# Nanobody replacements against the Treponema toxin RelE

A loop phenylalanine was the most distinctive residue of the chosen site on the target, the addiction module toxin RelE from Treponema. Nothing here was measured: every structure and outcome was a computed prediction.

Target sequence: MAKKREFHEDEFEKIRLIPEAAEEYKKLDGSIKIEVDKKLAKLDKNPFLGFPLGNKANMDLTGFYKLYACGKSVRIVYRLLTPEKVEIIEVWGIGKRENMEAYKDVDDRKN

Starting nanobody (VHH), numbered sequentially along the chain: EVQLVESGGGLVQAGGSLRLSCVASGIDIENRPMAWYRQPPGNERDWVATISGSTLYYADSVKGRFTVSRDNAKNTLYLQMNSLEPEDTATYYCWDYISKIWGQGTLVTVSS

Folding the sequences together gives this model.
Amino acid sequence: MAKKREFHEDEFEKIRLIPEAAEEYKKLDGSIKIEVDKKLAKLDKNPFLGFPLGNKANMDLTGFYKLYACGKSVRIVYRLLTPEKVEIIEVWGIGKRENMEAYKDVDDRKN
Amino acid sequence: EVQLVESGGGLVQAGGSLRLSCVASGIDIENRPMAWYRQPPGNERDWVATISGSTLYYADSVKGRFTVSRDNAKNTLYLQMNSLEPEDTATYYCWDYISKIWGQGTLVTVSS
Repeated sequence: MAKKREFHEDEFEKIRLIPEAAEEYKKLDGSIKIEVDKKLAKLDKNPFLGFPLGNKANMDLTGFYKLYACGKSVRIVYRLLTPEKVEIIEVWGIGKRENMEAYKDVDDRKN
Repeated sequence: EVQLVESGGGLVQAGGSLRLSCVASGIDIENRPMAWYRQPPGNERDWVATISGSTLYYADSVKGRFTVSRDNAKNTLYLQMNSLEPEDTATYYCWDYISKIWGQGTLVTVSS
């Protein structure tokens, strides 16, 4: 039985996954988790690496950012809690790029 | 109302230099997190550099060639671009992380 890779939040200075994003991480293939961890490590050192999101159809994602992993096949959606200090990078979604569900899921989680 | 107005773009030969300006109004840029992004023709907008307080961040592709800075008296953000390459050809945009406002952009064309 192969051992499932887990997310090790304590290895990051600023990265925190909300519970929904942690569940999404758990469902990723092990090779995808490795690539996501590498990208998150880069983000931890450079919180400004991502691209700012805005209004999109019936969704308001202003204040969130997107970052790609796995050659742009996987999307990470996050926000900066205090952009002037950047103490916490809060990851709100991790999923396949081709699926608009990741954006819709993040929008729903804002309640 | 917050406005960001970029200028200083133009045509330059490879190896050359150019300084972009972003004049801000409606905000005080001192210590404020602000960035430069660029959009190459036919491509998505990419992050270039960020200044936040005294900390500077750069994309790997521009490290050592580009310098972000600001002049608080002129309320202006700068991007000094040296050793320009054709791959640097893009529309360059100023971004304010707090107000979440983009500038209109300034075109930089680097010829070989």

Target Phe48 initially lay against binder Thr50, Ser52 and Tyr57 from CDR2 and Tyr97 from CDR3. Binder Tyr37, Trp95 and Trp102 together covered target Phe51 and Pro52, while binder Lys100 reached target Thr62 and Gly63. Each candidate was built from and compared with the reference, the best design up to that point. All replacements were in the binder.

## Ser52Gly + Tyr97Arg

Ser52Gly + Tyr97Arg was predicted to bind far worse than the starting design. Both original residues had touched target Phe48, the tyrosine also meeting target Tyr65, and the candidate could not be placed reliably. Exchanging a ring for a charge among aromatic neighbours may have been costly, but the two effects were not separated.

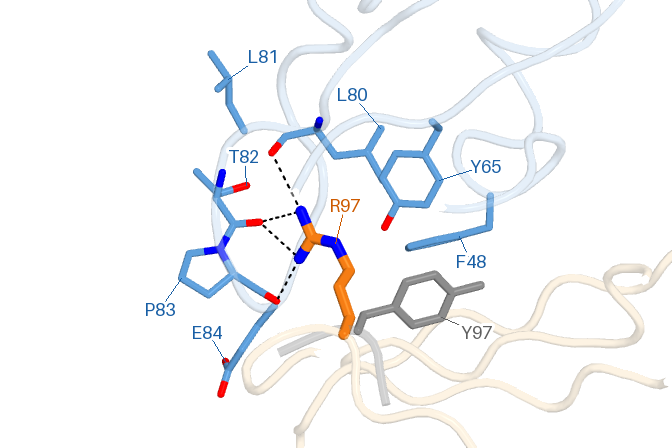
Tyr97Arg, with the old side chain in gray, the new in orange and target residues, including Phe48 and Tyr65, in blue. The close-ups each come from a single predicted structure, whose polar contacts are dashed; the discussion ignores those that don't recur across predictions.

## Thr50Phe

Thr50Phe underperformed badly in silico. The compact CDR2 threonine had rested against target Phe48, and with phenylalanine no convincing complex emerged. Aromatic rings can stack favourably, but this position probably lacked room for one.

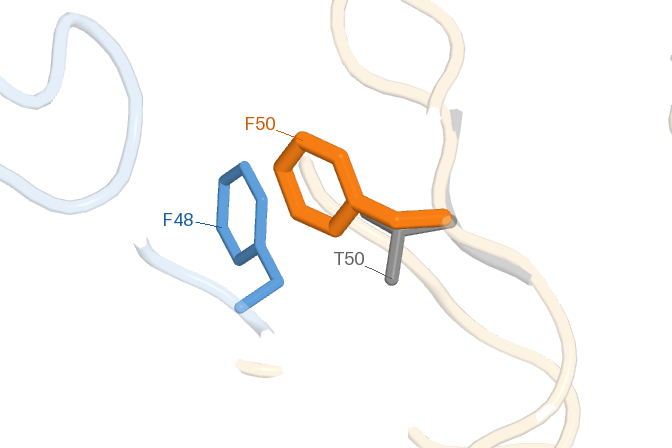
Thr50Phe beside target Phe48, with the variant laid onto the earlier design's pose.

## Trp95Val

Predicted affinity fell steeply with Trp95Val in CDR3. The tryptophan had covered target Pro52, whereas the valine candidate had no dependable binding geometry. Proline rings sit well against aromatic faces, a surface that valine presumably could not replace.

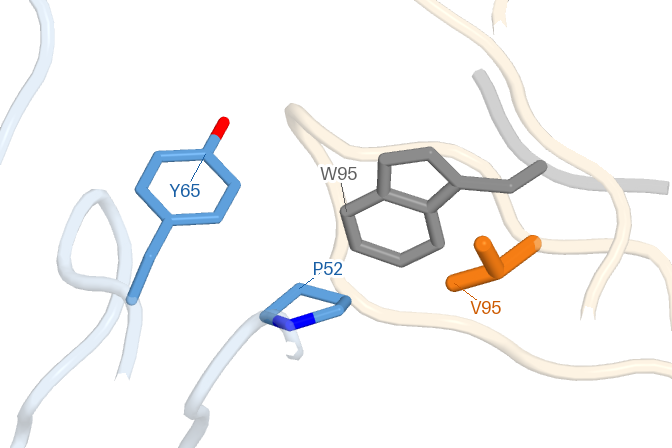
Trp95Val near target Pro52 and Tyr65.

## Lys100Gln

Lys100Gln in CDR3 was predicted to be helpful and entered the reference. Lysine had simply leaned on target Thr62 and Gly63. Glutamine kept the Thr62 contact and formed hydrogen bonds to the target's Gly63 backbone and to Tyr65. Its neutral amide can both donate and accept such bonds, which probably suited this polar patch.

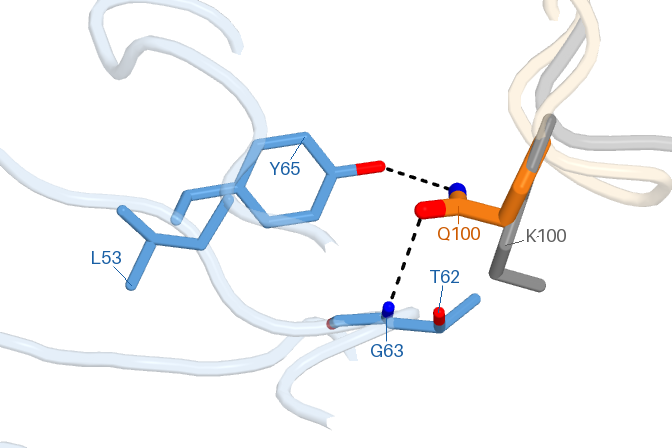
Lys100Gln among target Leu53, Thr62, Gly63 and Tyr65.

## Thr50Met

Thr50Met was far inferior by the score. In place of threonine's defined contact with target Phe48 came an uncertain arrangement of the two proteins. Methionine is flexible and hydrophobic, so those properties alone seemed insufficient here.

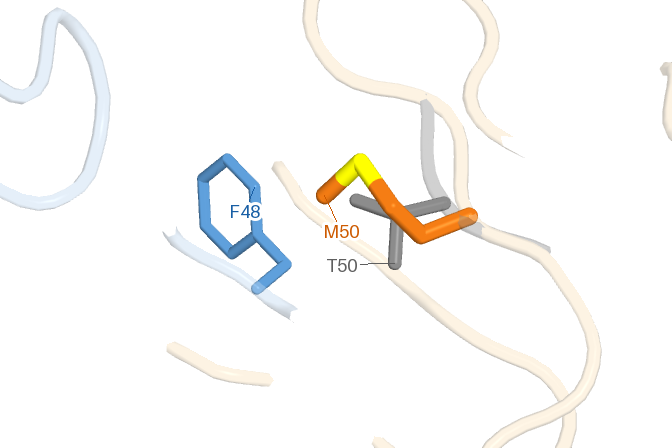
Thr50Met next to target Phe48.

## Thr50Asn + Tyr97Phe

Together, Thr50Asn + Tyr97Phe were predicted to be very harmful. Both original side chains had met target Phe48, with Tyr97 also against target Tyr65, but the new contacts could not be established. One replacement put a polar amide beside a ring and the other removed a hydroxyl; either could have been responsible.

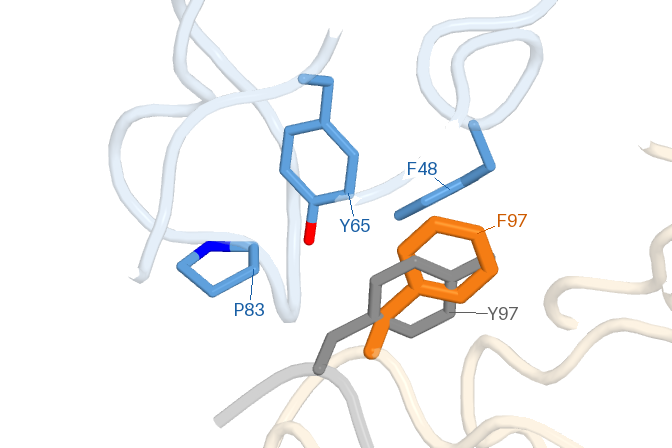
Tyr97Phe with target Phe48, Tyr65 and Pro83.

## Pro33Tyr + Tyr57Trp

With Pro33Tyr + Tyr57Trp, predicted affinity dropped sharply. Pro33 in CDR1 had touched target Glu84, and Tyr57 had lain along target Asn46, Pro47 and Phe48. The candidate found no trustworthy placement. Both replacements added bulk, making crowding a plausible cause at either position.

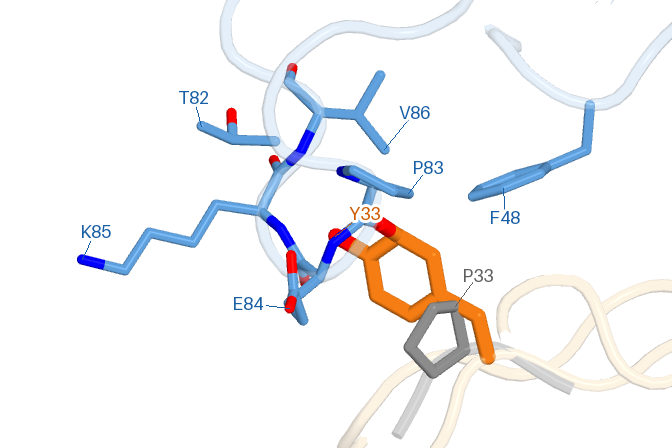
Pro33Tyr beside target Phe48 and the stretch from Thr82 to Val86.

## Tyr97Trp

Tyr97Trp was predicted to bind much worse. Tryptophan retained the tyrosine's contacts with target Phe48 and Tyr65 and also reached target Leu80, so the contacts did not explain the loss. Touching more of the target did not guarantee a better fit.

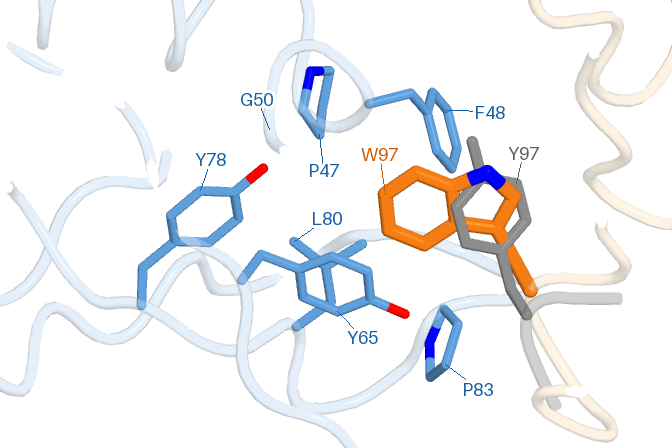
Tyr97Trp among target residues including Phe48, Tyr65 and Leu80.

## Asp28Thr + Thr50Ile

Asp28Thr + Thr50Ile outperformed the reference in silico, and both were carried forward. Position 28 in CDR1 had no consistent target contact before or after. Isoleucine, like threonine, lay against target Phe48, although binder Tyr37 lost its hydrogen bond to the target Gly50 backbone. Isoleucine shares threonine's branch at the beta carbon but is nonpolar, which may have suited the ring; this pair alone could not assign credit.

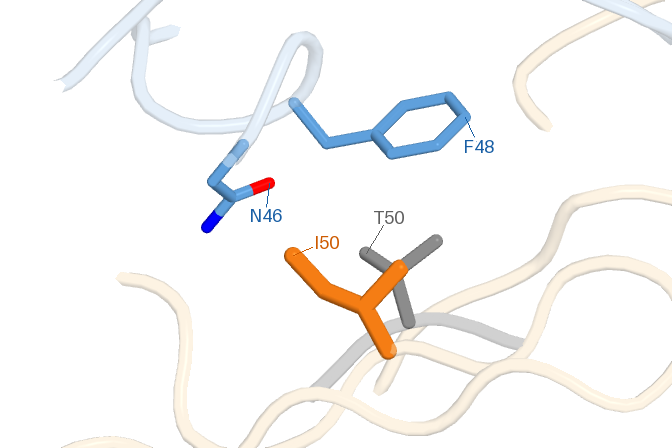
Thr50Ile near target Asn46 and Phe48.

## Glu30Ser

Glu30Ser was predicted to be harmless, but offered no gain and was not kept. Neither side chain at this CDR1 position engaged the target steadily, consistent with the negative charge mattering little.

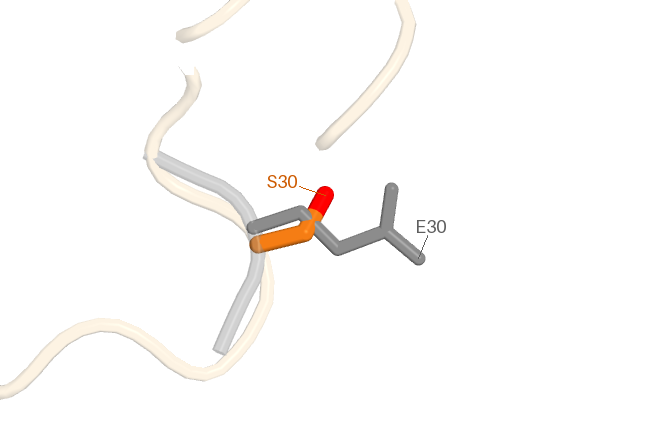
Glu30Ser, with no target residue close enough to be drawn.

## Ile50Thr

The reversal Ile50Thr was inferior by the score. Contact with target Phe48 persisted, and binder Tyr37 regained its hydrogen bond to the target Gly50 backbone. Because Thr28 remained, this comparison isolated a benefit from isoleucine, whose nonpolar contact apparently outweighed that bond. Ile50 stayed.

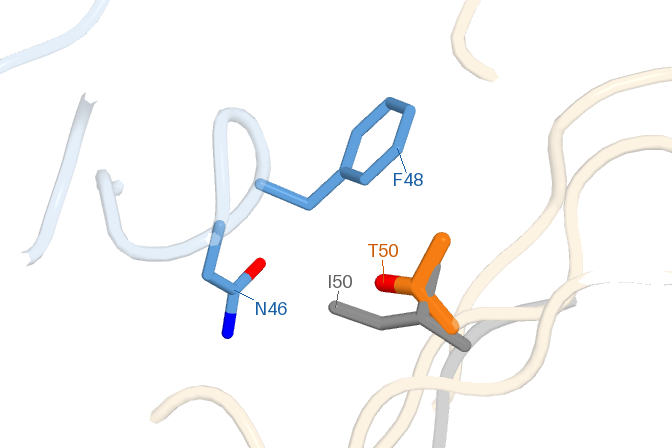
Ile50Thr beside target Asn46 and Phe48.

## Tyr57Asn + Tyr97Val

Tyr57Asn + Tyr97Val underperformed by a wide margin in silico. Both tyrosines had bordered target Phe48, with Tyr57 also meeting target Asn46 and Tyr97 target Tyr65. The smaller residues yielded no credible complex, suggesting that at least one of the tyrosines was important.

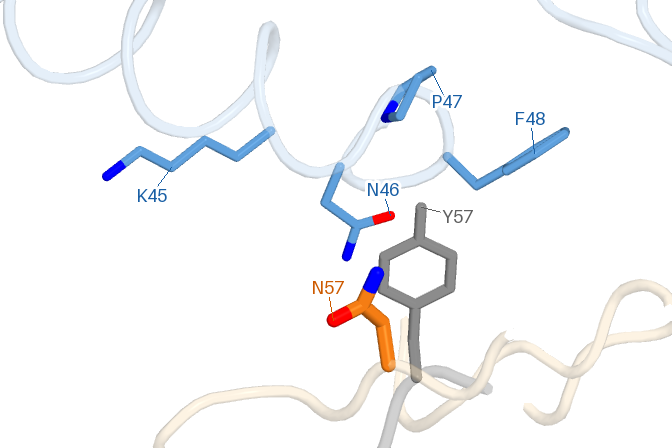
Tyr57Asn along target Lys45, Asn46, Pro47 and Phe48.

## Ser52Thr

A large fall in predicted affinity followed Ser52Thr. Both residues touched target Phe48, leaving no clear explanation in the contacts. Threonine's extra methyl group, close to the backbone, may have fitted poorly in this part of CDR2.

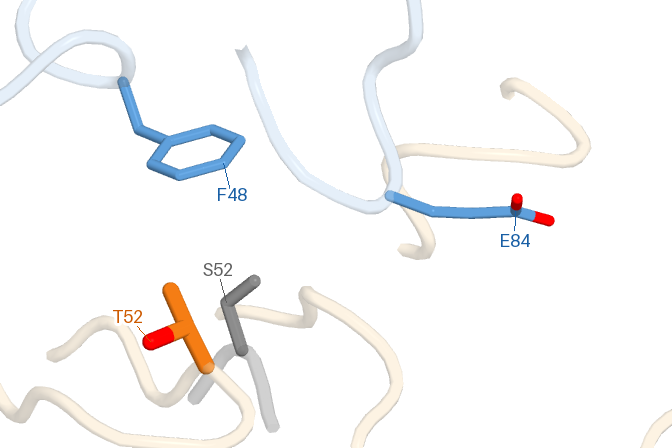
Ser52Thr with target Phe48 and Glu84.

## Ile50Val + Gln100Met

Ile50Val + Gln100Met was predicted to be strongly harmful. Valine still met target Phe48, and the bond from binder Tyr37 to target Gly50 returned. Methionine stayed against target Thr62 but lacked glutamine's hydrogen bonds to target Gly63 and Tyr65. Losing these was a plausible cost, although the smaller valine may also have contributed.

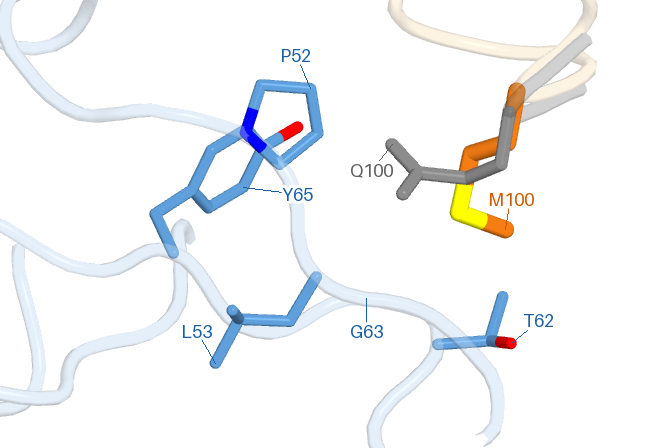
Gln100Met among target residues including Thr62, Gly63 and Tyr65.

## Ser54Thr

Ser54Thr left predicted affinity about level, and the reference stood. This CDR2 position made no lasting target contact with either residue, which probably explained why an added methyl mattered less than at binder position 52.

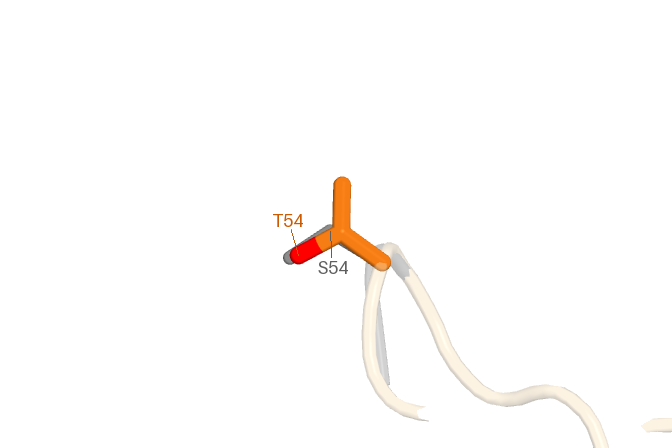
Ser54Thr, with no target residue near enough to appear.

## Ile50Leu + Tyr57Met

The candidate carrying Ile50Leu + Tyr57Met was predicted to bind far worse. Both original residues had contacted target Phe48, and Tyr57 also target Asn46, but the new interface was too uncertain to read. Leucine moved the side-chain branch outward while methionine removed a ring, and their effects could not be told apart.

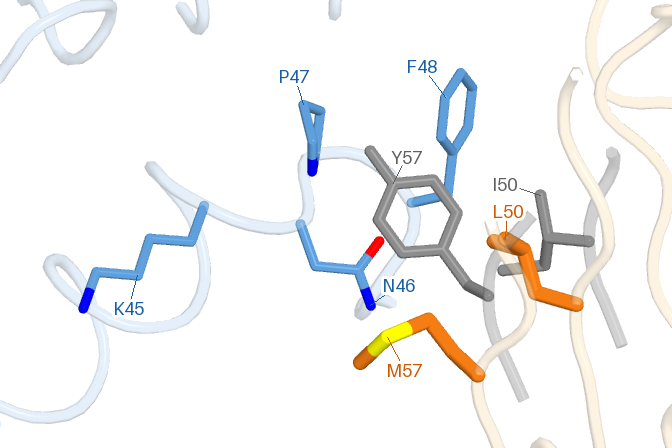
Tyr57Met and Ile50Leu beside target Lys45 through Phe48.

## Arg32His

Predicted affinity rose with Arg32His in CDR1, making this candidate the reference. Arginine had no stable target contact, and histidine only grazed target Glu84. So faint a contact hardly explained the gain; an indirect effect on the loop, which also held binder Pro33, was possible.

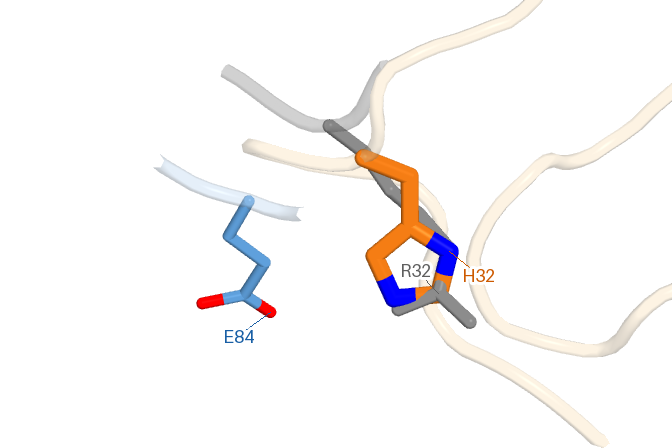
Arg32His near target Glu84.

## Ser52Arg

Ser52Arg underperformed the reference in silico. Arginine preserved serine's contact with target Phe48 and extended to target Glu84 and Lys85, without forming a salt bridge. Its bulk, or its positive charge near the lysine, may have offset the added contact.

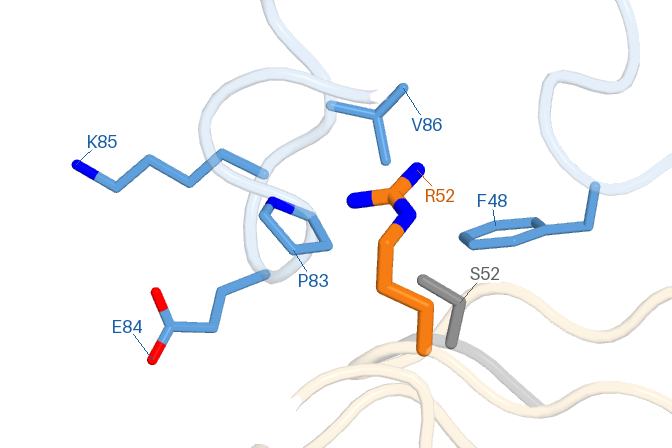
Ser52Arg with target residues including Phe48, Glu84 and Lys85.

## Gln100Lys

Restoring lysine through Gln100Lys was predicted to be harmful. It touched target Thr62 and Gly63 but lost glutamine's hydrogen bonds to the target's Gly63 backbone and Tyr65. This supported the earlier reading of the amide's value, and Gln100 was retained.

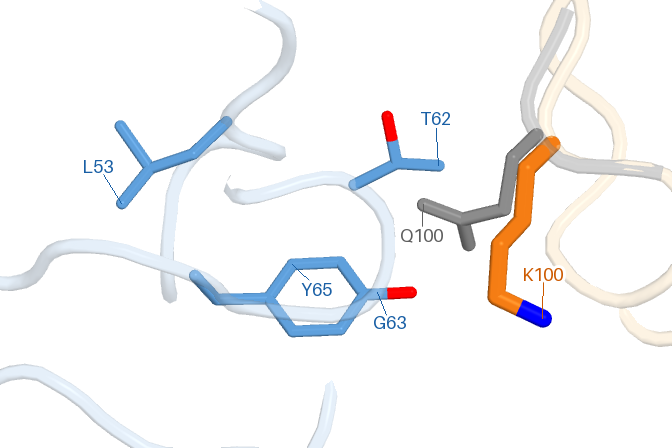
Gln100Lys among target Leu53, Thr62, Gly63 and Tyr65.

## Asp28Thr + Arg32His + Thr50Ile + Lys100Gln

The best design overall carried Asp28Thr + Arg32His + Thr50Ile + Lys100Gln. It was far superior to the start by the score, and its interface was modelled with confidence.

Final sequence: EVQLVESGGGLVQAGGSLRLSCVASGITIENHPMAWYRQPPGNERDWVAIISGSTLYYADSVKGRFTVSRDNAKNTLYLQMNSLEPEDTATYYCWDYISQIWGQGTLVTVSS

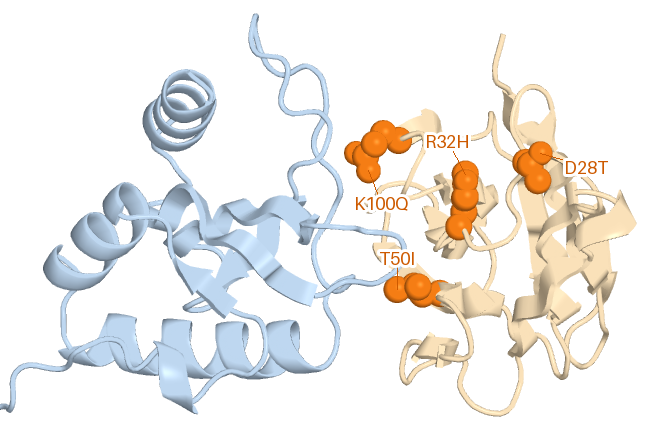
The final complex, with the target in pale blue, the binder in pale orange and side chains differing from the start as orange spheres.

## What the predictions favored

The predictions favored a closely fitted surround for target Phe48, built from binder Pro33, Ile50, Ser52, Tyr57 and Tyr97. Position 50 did best with nonpolar, beta-branched isoleucine, position 52 with small serine, and position 97 with tyrosine. Support for Pro33 and Tyr57 was less direct, since they changed only in paired replacements.

Target Phe51 and Pro52 were covered by binder aromatics, of which Trp95 appeared important and framework Tyr37 and Trp102 went untested. At binder position 100, the preference was for a glutamine amide able to hydrogen bond with target Gly63 and Tyr65. Binder His32 helped for unclear reasons, Thr28 had no demonstrated benefit of its own, and positions 30 and 54 tolerated the replacements tried.

The predictions argued against phenylalanine or methionine at binder position 50, larger residues at 52, tryptophan at 97, shrinking Trp95 to valine and giving up the amide at 100. Around the target phenylalanine, side-chain shape appeared to count for more than additional contact.